# Nanobody variants against a putative sigma-54 modulation protein

The target is a putative sigma-54 modulation protein from Fibrobacterota.

Target sequence: MDVQISARHCTISDTLQDHLKEEVEALGKFYPNITSASIVLDRISDLSRHCEISLNVKGAVVVASADEENMGKAIDTALERAKVQLKKANEKQKAHQAEPVSNVTTPQ

Starting nanobody, numbered sequentially along the chain: QVQLVESGGGLVQPRGSLRLSCAASGFTSSIFSMSWYRQAPGKEREMVSTIYLYIGDTNYSDSVKGRFTISRDNAKNTVYLHMNSLKPEDTAVYYCNARTLFGSPWGQGTQVTVSS

This is the structural model for those sequences.
Amino acid sequence: MDVQISARHCTISDTLQDHLKEEVEALGKFYPNITSASIVLDRISDLSRHCEISLNVKGAVVVASADEENMGKAIDTALERAKVQLKKANEKQKAHQAEPVSNVTTPQ
Amino acid sequence: QVQLVESGGGLVQPRGSLRLSCAASGFTSSIFSMSWYRQAPGKEREMVSTIYLYIGDTNYSDSVKGRFTISRDNAKNTVYLHMNSLKPEDTAVYYCNARTLFGSPWGQGTQVTVSS
Repeated sequence: MDVQISARHCTISDTLQDHLKEEVEALGKFYPNITSASIVLDRISDLSRHCEISLNVKGAVVVASADEENMGKAIDTALERAKVQLKKANEKQKAHQAEPVSNVTTPQ
Repeated sequence: QVQLVESGGGLVQPRGSLRLSCAASGFTSSIFSMSWYRQAPGKEREMVSTIYLYIGDTNYSDSVKGRFTISRDNAKNTVYLHMNSLKPEDTAVYYCNARTLFGSPWGQGTQVTVSS
């Protein structure tokens, strides 16, 4: 899986970049339909940090983001939101596989 | 697969101090942040403090700012809550929480009681 991490108006350590790559790759082990990921970290102001996570999932894009008072919180919140969206996508796939054949020939 | 064990709770007088510990074990490299929450009888569990491990940022609720300090032992997967100037309203069960990619496990909780 391709994982790209970029930072705007701030610098991030190699250790943090490696950790984020590992966490996104762990997502891919749980959700094998993820083909690529992008993480953007942005220092909006002294009091605002932004994290955006974009996941390509076989013909769809899951985007989760957060704006928080510090970068640690922004990352944590965005990752949790991404997990929620992936869980929802996985549940739709399971429900679609189990959908019964409906009888549409009796409208009265 | 992260387990959390809190310790350090007890009975303390007002204006007293306590240090809570939360030891993490298992797949600890997956932890982004560790937090302390508390729950008083009849109230919702509320955030007290968070430390973001790979950045070092800390966050505090307004009710504890200036009185409580969260810290980490770099050699151990342990975070501490240093509680000073304790008040009766700080009486609660204190819970440790770790946020990981696929789960946010909780510890068992440790009781802090500040007598009047």

All structures and binding outcomes here come from computer models, not from measurements.

## The CDR2 loop

Is Tyr54Gly a predicted gain, loss or wash? The binder's Tyr54 rests against the target's Thr15, Leu16 and His19.

Result: A large loss, so the starting design remains the current lead. No reliable binding pose emerges. Glycine removes the ring and loosens the backbone, and either effect could be costly.

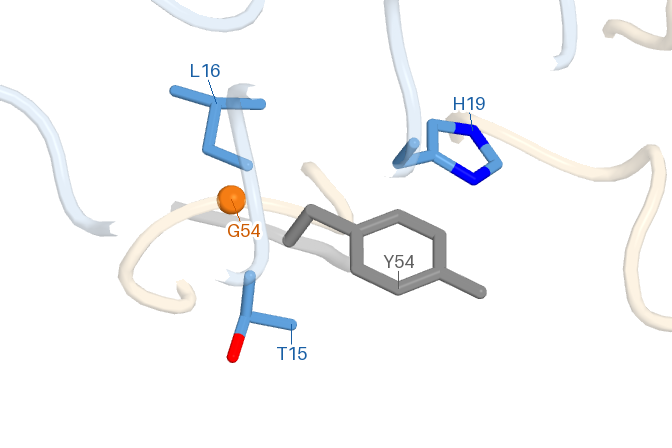
Tyr54Gly laid onto the earlier pose near target Thr15, Leu16 and His19, with the old side chain gray, the new residue orange and target residues blue. Each close-up shows one of several predicted models, with close polar atoms joined by dashes; the text goes by what most predictions agree on, which may be fewer bonds.

Suppose Asn59Asp were present: would predicted binding be poorer? The binder's Asn59 only grazes target Glu69, Asn70 and Lys73.

Result: No, far better, and this variant becomes the current lead. Asp59 hydrogen-bonds to Asn70 and forms a salt bridge with Lys73. These contacts seem to outweigh the nearby negative charge of Glu69.

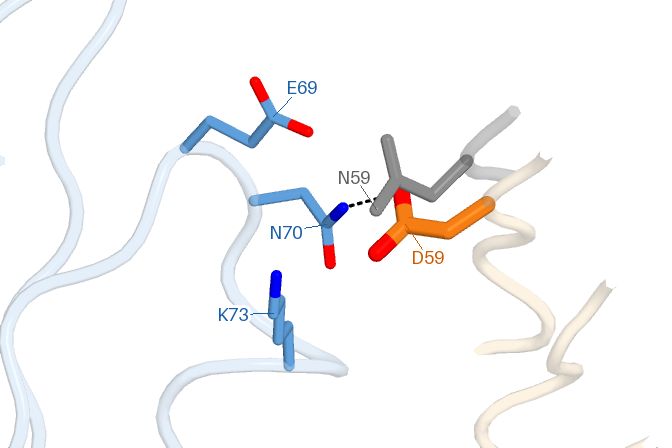
Asn59Asp beside target Glu69, Asn70 and Lys73.

## CDR3 and the other loops along the target's helices

What does Leu101Ile do to modelled binding? The binder's Leu101 lies against target Glu23 and Leu27.

Result: It impairs binding and is dropped. Ile101 keeps Leu27 but trades Glu23 for Ala26, and the binder's Asp59 loses its salt bridge. Branching closer to the backbone may fit this spot less well.

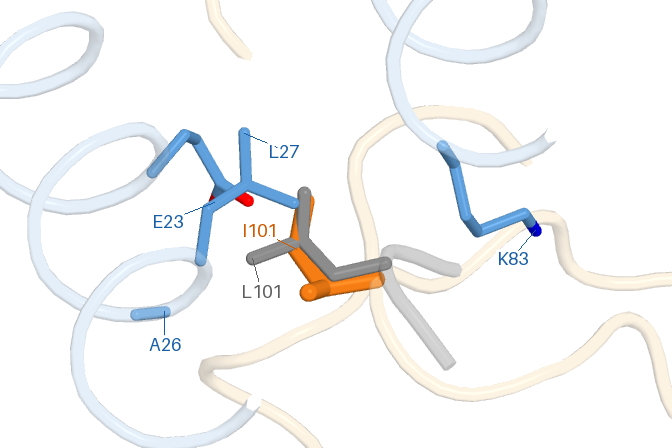
Leu101Ile with target Glu23, Ala26, Leu27 and Lys83.

Would Arg99Gln make a better or a worse binder in the model? The binder's Arg99 forms a salt bridge with target Asp76 and touches Glu80.

Result: A far worse one, with no dependable pose, so Arg99 stays. Neutral glutamine cannot form a salt bridge, which suggests that this acidic patch favors a positive partner.

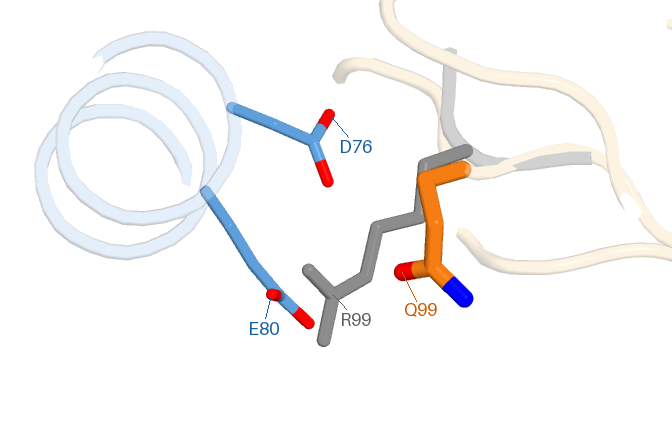
Arg99Gln near target Asp76 and Glu80.

Does Phe32Leu + Asp59Asn damage predicted binding? In CDR1, the binder's Phe32 contacts target Asp76, Leu79 and Glu80, while Asp59 bonds to Asn70 and Lys73.

Result: It does, severely, and the pair is discarded. The model finds no convincing pose. Undoing the helpful Asp59 probably contributes, so leucine's own effect is unknown.

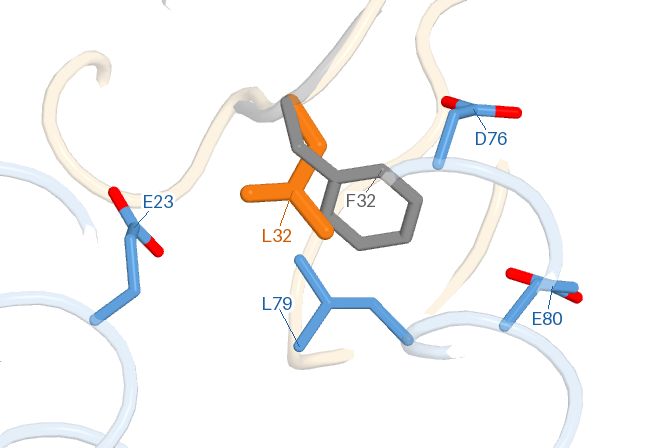
Phe32Leu laid onto the earlier pose near target Glu23, Asp76, Leu79 and Glu80.

Is Asp57Tyr + Asp59Asn expected to weaken binding? The binder's Asp57 sits against target Asn70 and Gly72 and hydrogen-bonds to the Gly72 backbone. Asp59 engages Asn70 and Lys73.

Result: Yes, greatly, and neither substitution is kept. The pose is again uncertain. Aspartate suits the exposed backbone NH groups at the start of a helix, and tyrosine may be too bulky there, but losing Asp59 confounds the comparison.

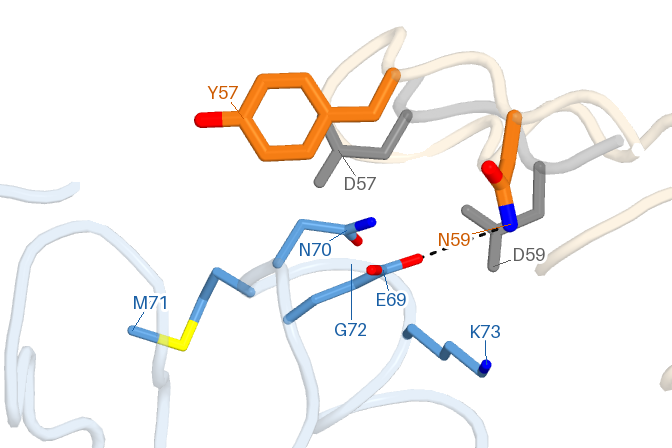
Asp57Tyr + Asp59Asn beside target residues Glu69 through Lys73.

Is Arg99Lys + Leu101Ile a modelled gain, loss or wash? The binder's Arg99 meets target Asp76 and Glu80, and Leu101 meets Glu23 and Leu27.

Result: A wash, leaving the current lead in place. Lys99 preserves the Asp76 salt bridge. Ile101 touches Ala26 and Leu27, and its backbone hydrogen-bonds to Lys83. Since isoleucine alone hurts, lysine may compensate, and its tolerance fits a preference for positive charge at 99.

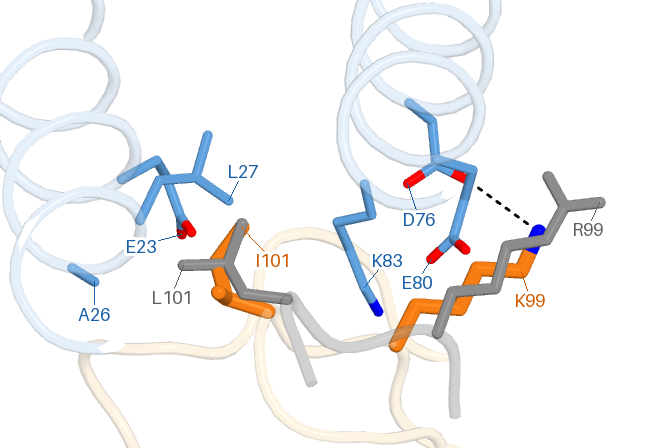
Arg99Lys + Leu101Ile with target Glu23, Ala26, Leu27, Asp76, Glu80 and Lys83.

Suppose the binder carried Leu101Val: would it be poorer in the model? Its Leu101 contacts target Glu23 and Leu27.

Result: Yes, poorer, so leucine stays. Val101 retains both contacts and adds Ala26, while the binder's Tyr54 loses target Leu20. The contacts hardly explain the decline, though valine shares isoleucine's branching next to the backbone.

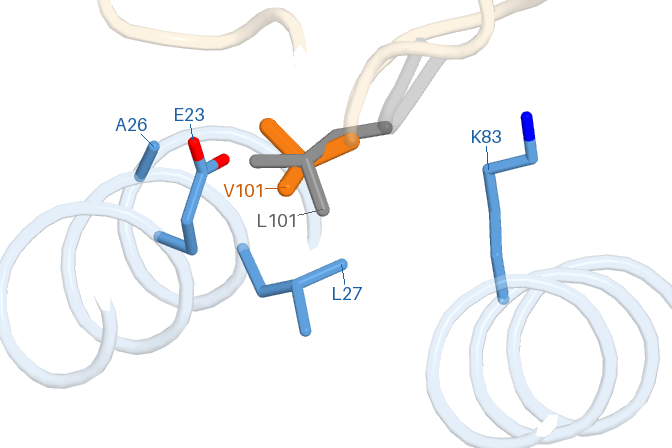
Leu101Val with target Glu23, Ala26, Leu27 and Lys83.

## The aromatic side chains of CDR1 and CDR2

What does Tyr54Ser do to predicted binding? In the current lead, Tyr54 spans two target helices, touching Leu16, His19, Leu20 and Glu23 on one and Ile75 and Leu79 on the other.

Result: It impairs binding greatly and is set aside. No trustworthy pose is found. Serine retains a hydroxyl but is probably too small to cover this largely hydrophobic surface.

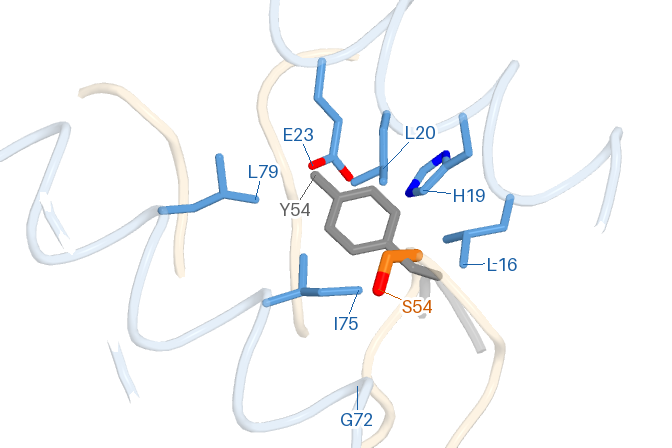
Tyr54Ser among target Leu16, His19, Leu20, Glu23, Ile75 and Leu79.

Should we expect a better or a worse binder from Phe32Tyr? The binder's Phe32 lies against target Asp76, Leu79 and Glu80.

Result: Neither; it stays comparable and is not adopted. Tyr32 keeps those contacts and adds hydrogen bonds to Glu80 and Lys83. Such bonds may gain little over the ones these residues already make with water.

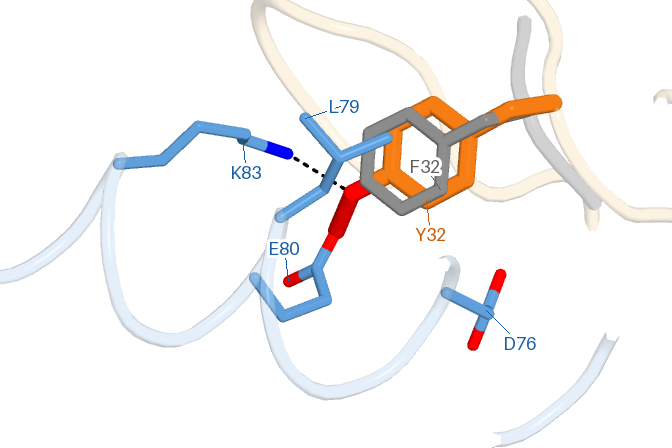
Phe32Tyr with target Asp76, Leu79, Glu80 and Lys83.

Does Phe32Trp + Asp57Thr harm modelled binding? The binder's Phe32 touches target Asp76, Leu79 and Glu80, while Asp57 touches Asn70 and bonds to the Gly72 backbone.

Result: It does, badly, and the current lead stands. The variant has no well-defined pose. Tryptophan could crowd the interface, or threonine could lose the backbone bond, and the two effects cannot be separated.

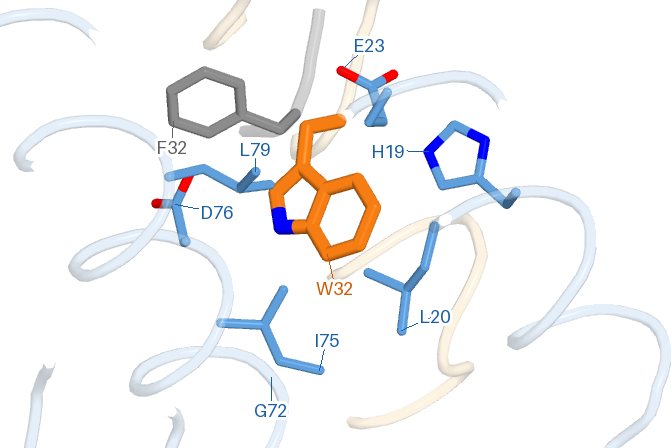
Phe32Trp with target residues including His19, Glu23, Asp76 and Leu79.

## The rim of the interface

Does Ser30Arg + Phe102Ala make predicted binding weaker? The binder's Ser30 just brushes target Glu23, and its Phe102 rests on target Phe30.

Result: No, stronger, and this pair becomes the current lead. Arg30 hydrogen-bonds to His19 and forms a salt bridge with Glu22. Ala102 makes little contact, but neighboring Leu101 gains Ala26 and Lys83, while Asp59 loses its bridge to Lys73. Either charge pairing or extra room for Leu101 could explain the gain.

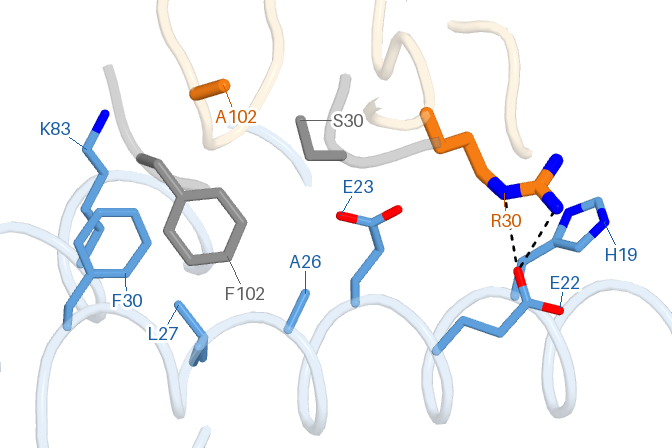
Ser30Arg + Phe102Ala with target residues including His19, Glu22, Phe30 and Lys83.

Is Arg30Asn + Asp59Asn a computed gain, loss or wash? The binder's Arg30 engages target His19 and Glu22, and Asp59 hydrogen-bonds to Asn70.

Result: A large loss, and both charged residues stay. The two asparagines only skim the target, and the binder's Ser33 loses its hydrogen bond to Asp76. Losing polar contacts at two separate sites probably loosens the fit, though neither share is isolated.

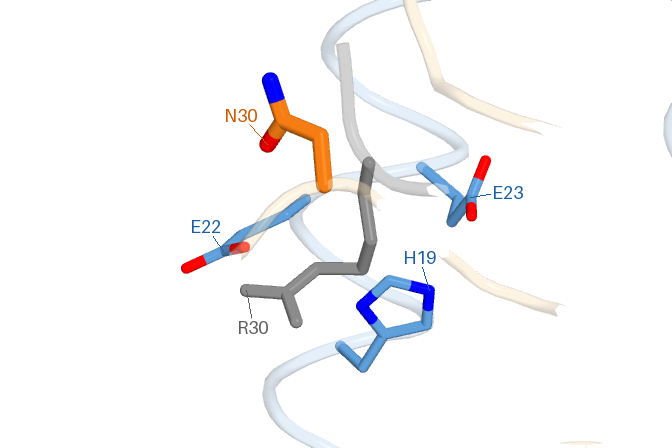
Arg30Asn near target His19, Glu22 and Glu23.

Suppose Gly103Glu were present: would modelled binding be poorer? The binder's Gly103 has only marginal contact with target Lys83.

Result: No, about as good as before, and glycine is retained. Glu103 makes no lasting target contact, although the binder's Arg99 gains a salt bridge to Glu80. Position 103 appears too peripheral for the added charge to count.

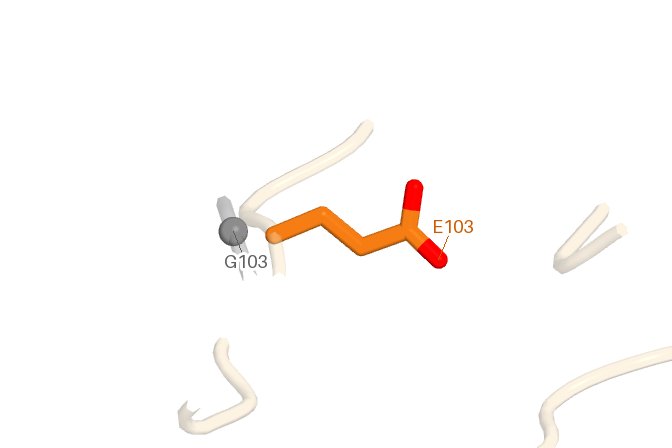
Gly103Glu, with no target residue close enough to be drawn.

## The helix face around target His19 and Glu23

What is Tyr54Glu + Gly103Ala predicted to do to binding? The binder's Tyr54 now touches target Leu16, His19 and Ile75 and hydrogen-bonds to Glu23. Gly103 grazes Lys83.

Result: It impairs binding severely, yields no credible pose and is dropped. Because position 103 tolerates a larger change, Glu54 is the likelier cause: it removes the ring and brings negative charge toward Glu23.

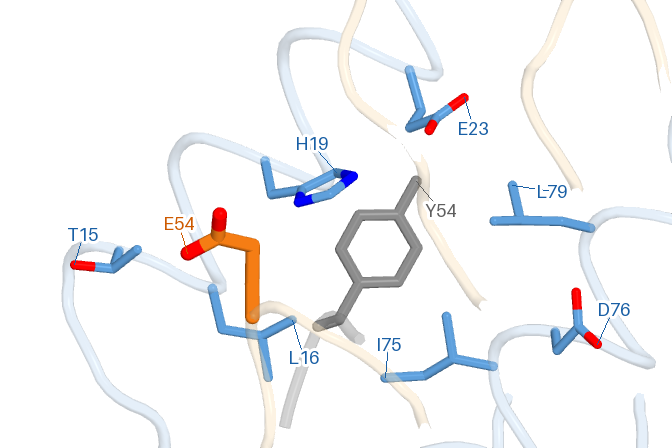
Tyr54Glu with target residues including Leu16, His19, Glu23 and Ile75.

Would Arg30Ser + Tyr54Ser give a better or a worse predicted binder? The binder's Arg30 meets target His19 and Glu22, and Tyr54 meets Leu16, His19, Glu23 and Ile75.

Result: A much worse one, so the current lead holds. Ser30 has no stable contact, and Ser54 reaches only Ile75. Given the earlier Tyr54Ser result, the missing ring may suffice to explain this.

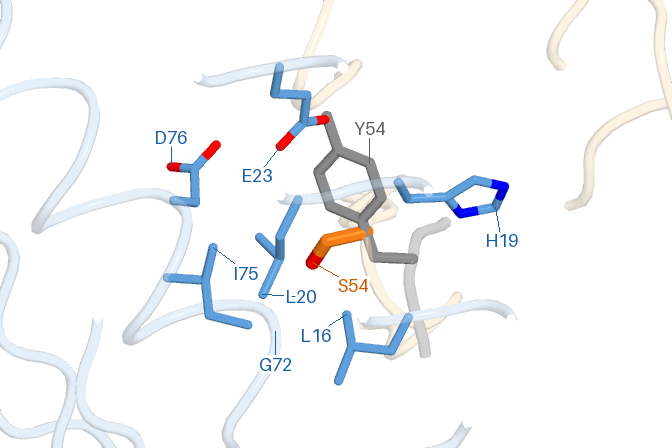
Tyr54Ser with target residues including Leu16, His19, Glu23 and Ile75.

Does Tyr54His damage computed binding? The binder's Tyr54 covers target Leu16, His19 and Ile75 and bonds to Glu23.

Result: It does; binding suffers and tyrosine stays. His54 touches Glu23 and Ile75 but loses Leu16, His19 and the hydrogen bond. The penalty is milder than with glycine or serine, suggesting that a smaller ring does part of the job.

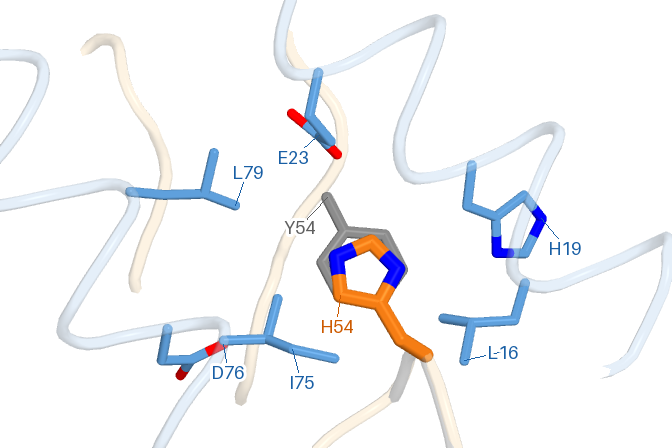
Tyr54His with target residues including Leu16, His19, Glu23 and Ile75.

Does Phe32Asn make this a weaker binder in the model? The binder's Phe32 now contacts target Glu23, Asp76 and Leu79.

Result: No, a stronger one, which becomes the current lead. Asn32 hydrogen-bonds to His19 and Glu23. The binder's Arg30 leaves His19 and forms a salt bridge with Glu23, and Leu101 picks up Leu79. A compact amide seems to suit these polar neighbors while letting the adjacent side chains settle.

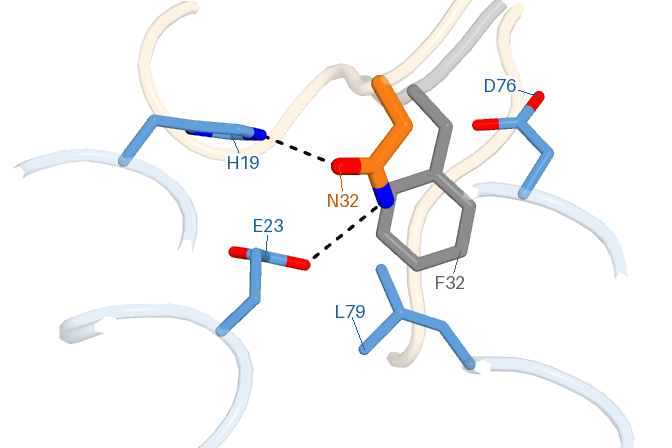
Phe32Asn with target His19, Glu23, Asp76 and Leu79.

Is Arg30Tyr an expected gain, loss or wash? The binder's Arg30 hydrogen-bonds to the backbone of target Glu22 and pairs with Glu23.

Result: A loss, so Arg30 is kept. Tyr30 scarcely reaches Glu23. An uncharged, rigid ring apparently cannot replace a long, positive side chain on this acidic face.

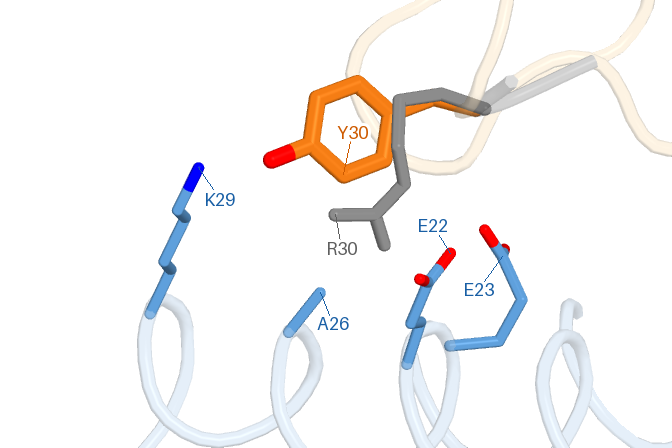
Arg30Tyr near target Glu22, Glu23, Ala26 and Lys29.

## The whole interface

The best design carries Ser30Arg + Phe32Asn + Asn59Asp + Phe102Ala. It is predicted to bind far better than the starting nanobody, and its interface is modelled with confidence.

Final sequence: QVQLVESGGGLVQPRGSLRLSCAASGFTSRINSMSWYRQAPGKEREMVSTIYLYIGDTDYSDSVKGRFTISRDNAKNTVYLHMNSLKPEDTAVYYCNARTLAGSPWGQGTQVTVSS

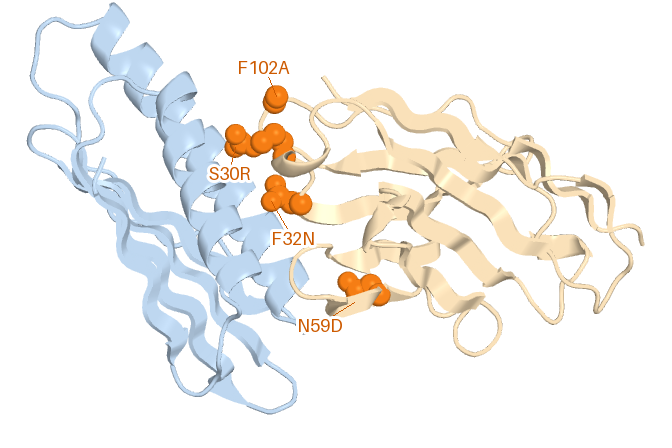
The final complex, with the target pale blue, the binder pale orange and side chains that differ from the start shown as orange spheres.

What does this target want from a binder? The predictions favor tyrosine at binder position 54, which ends up against target Thr15 and His19, and leucine at 101, against Leu27, Phe30, Leu79 and their neighbors. Around target His19, Glu22 and Glu23, they favor a long, positive side chain at 30 and a small hydrogen-bonding one at 32.

Near target Asn70, they favor aspartate at 59, even though its salt bridge to Lys73 does not persist. Asp57 is worth keeping for its bonds to the Met71 and Gly72 backbone, though it is never changed alone. Ser33, Tyr52 and Ile55 also contact the target but are untested. Position 99 appears to need a positive charge, although Arg99 is not among the final design's main contacts. Position 102 can do without its ring, at least alongside Arg30.

The predictions argue against shrinking Tyr54, neutralizing 99, putting tyrosine at 30, or using valine or isoleucine alone at 101. Extra hydrogen bonds to target Glu80 and Lys83, or an added negative charge at binder position 103, bring no predicted benefit.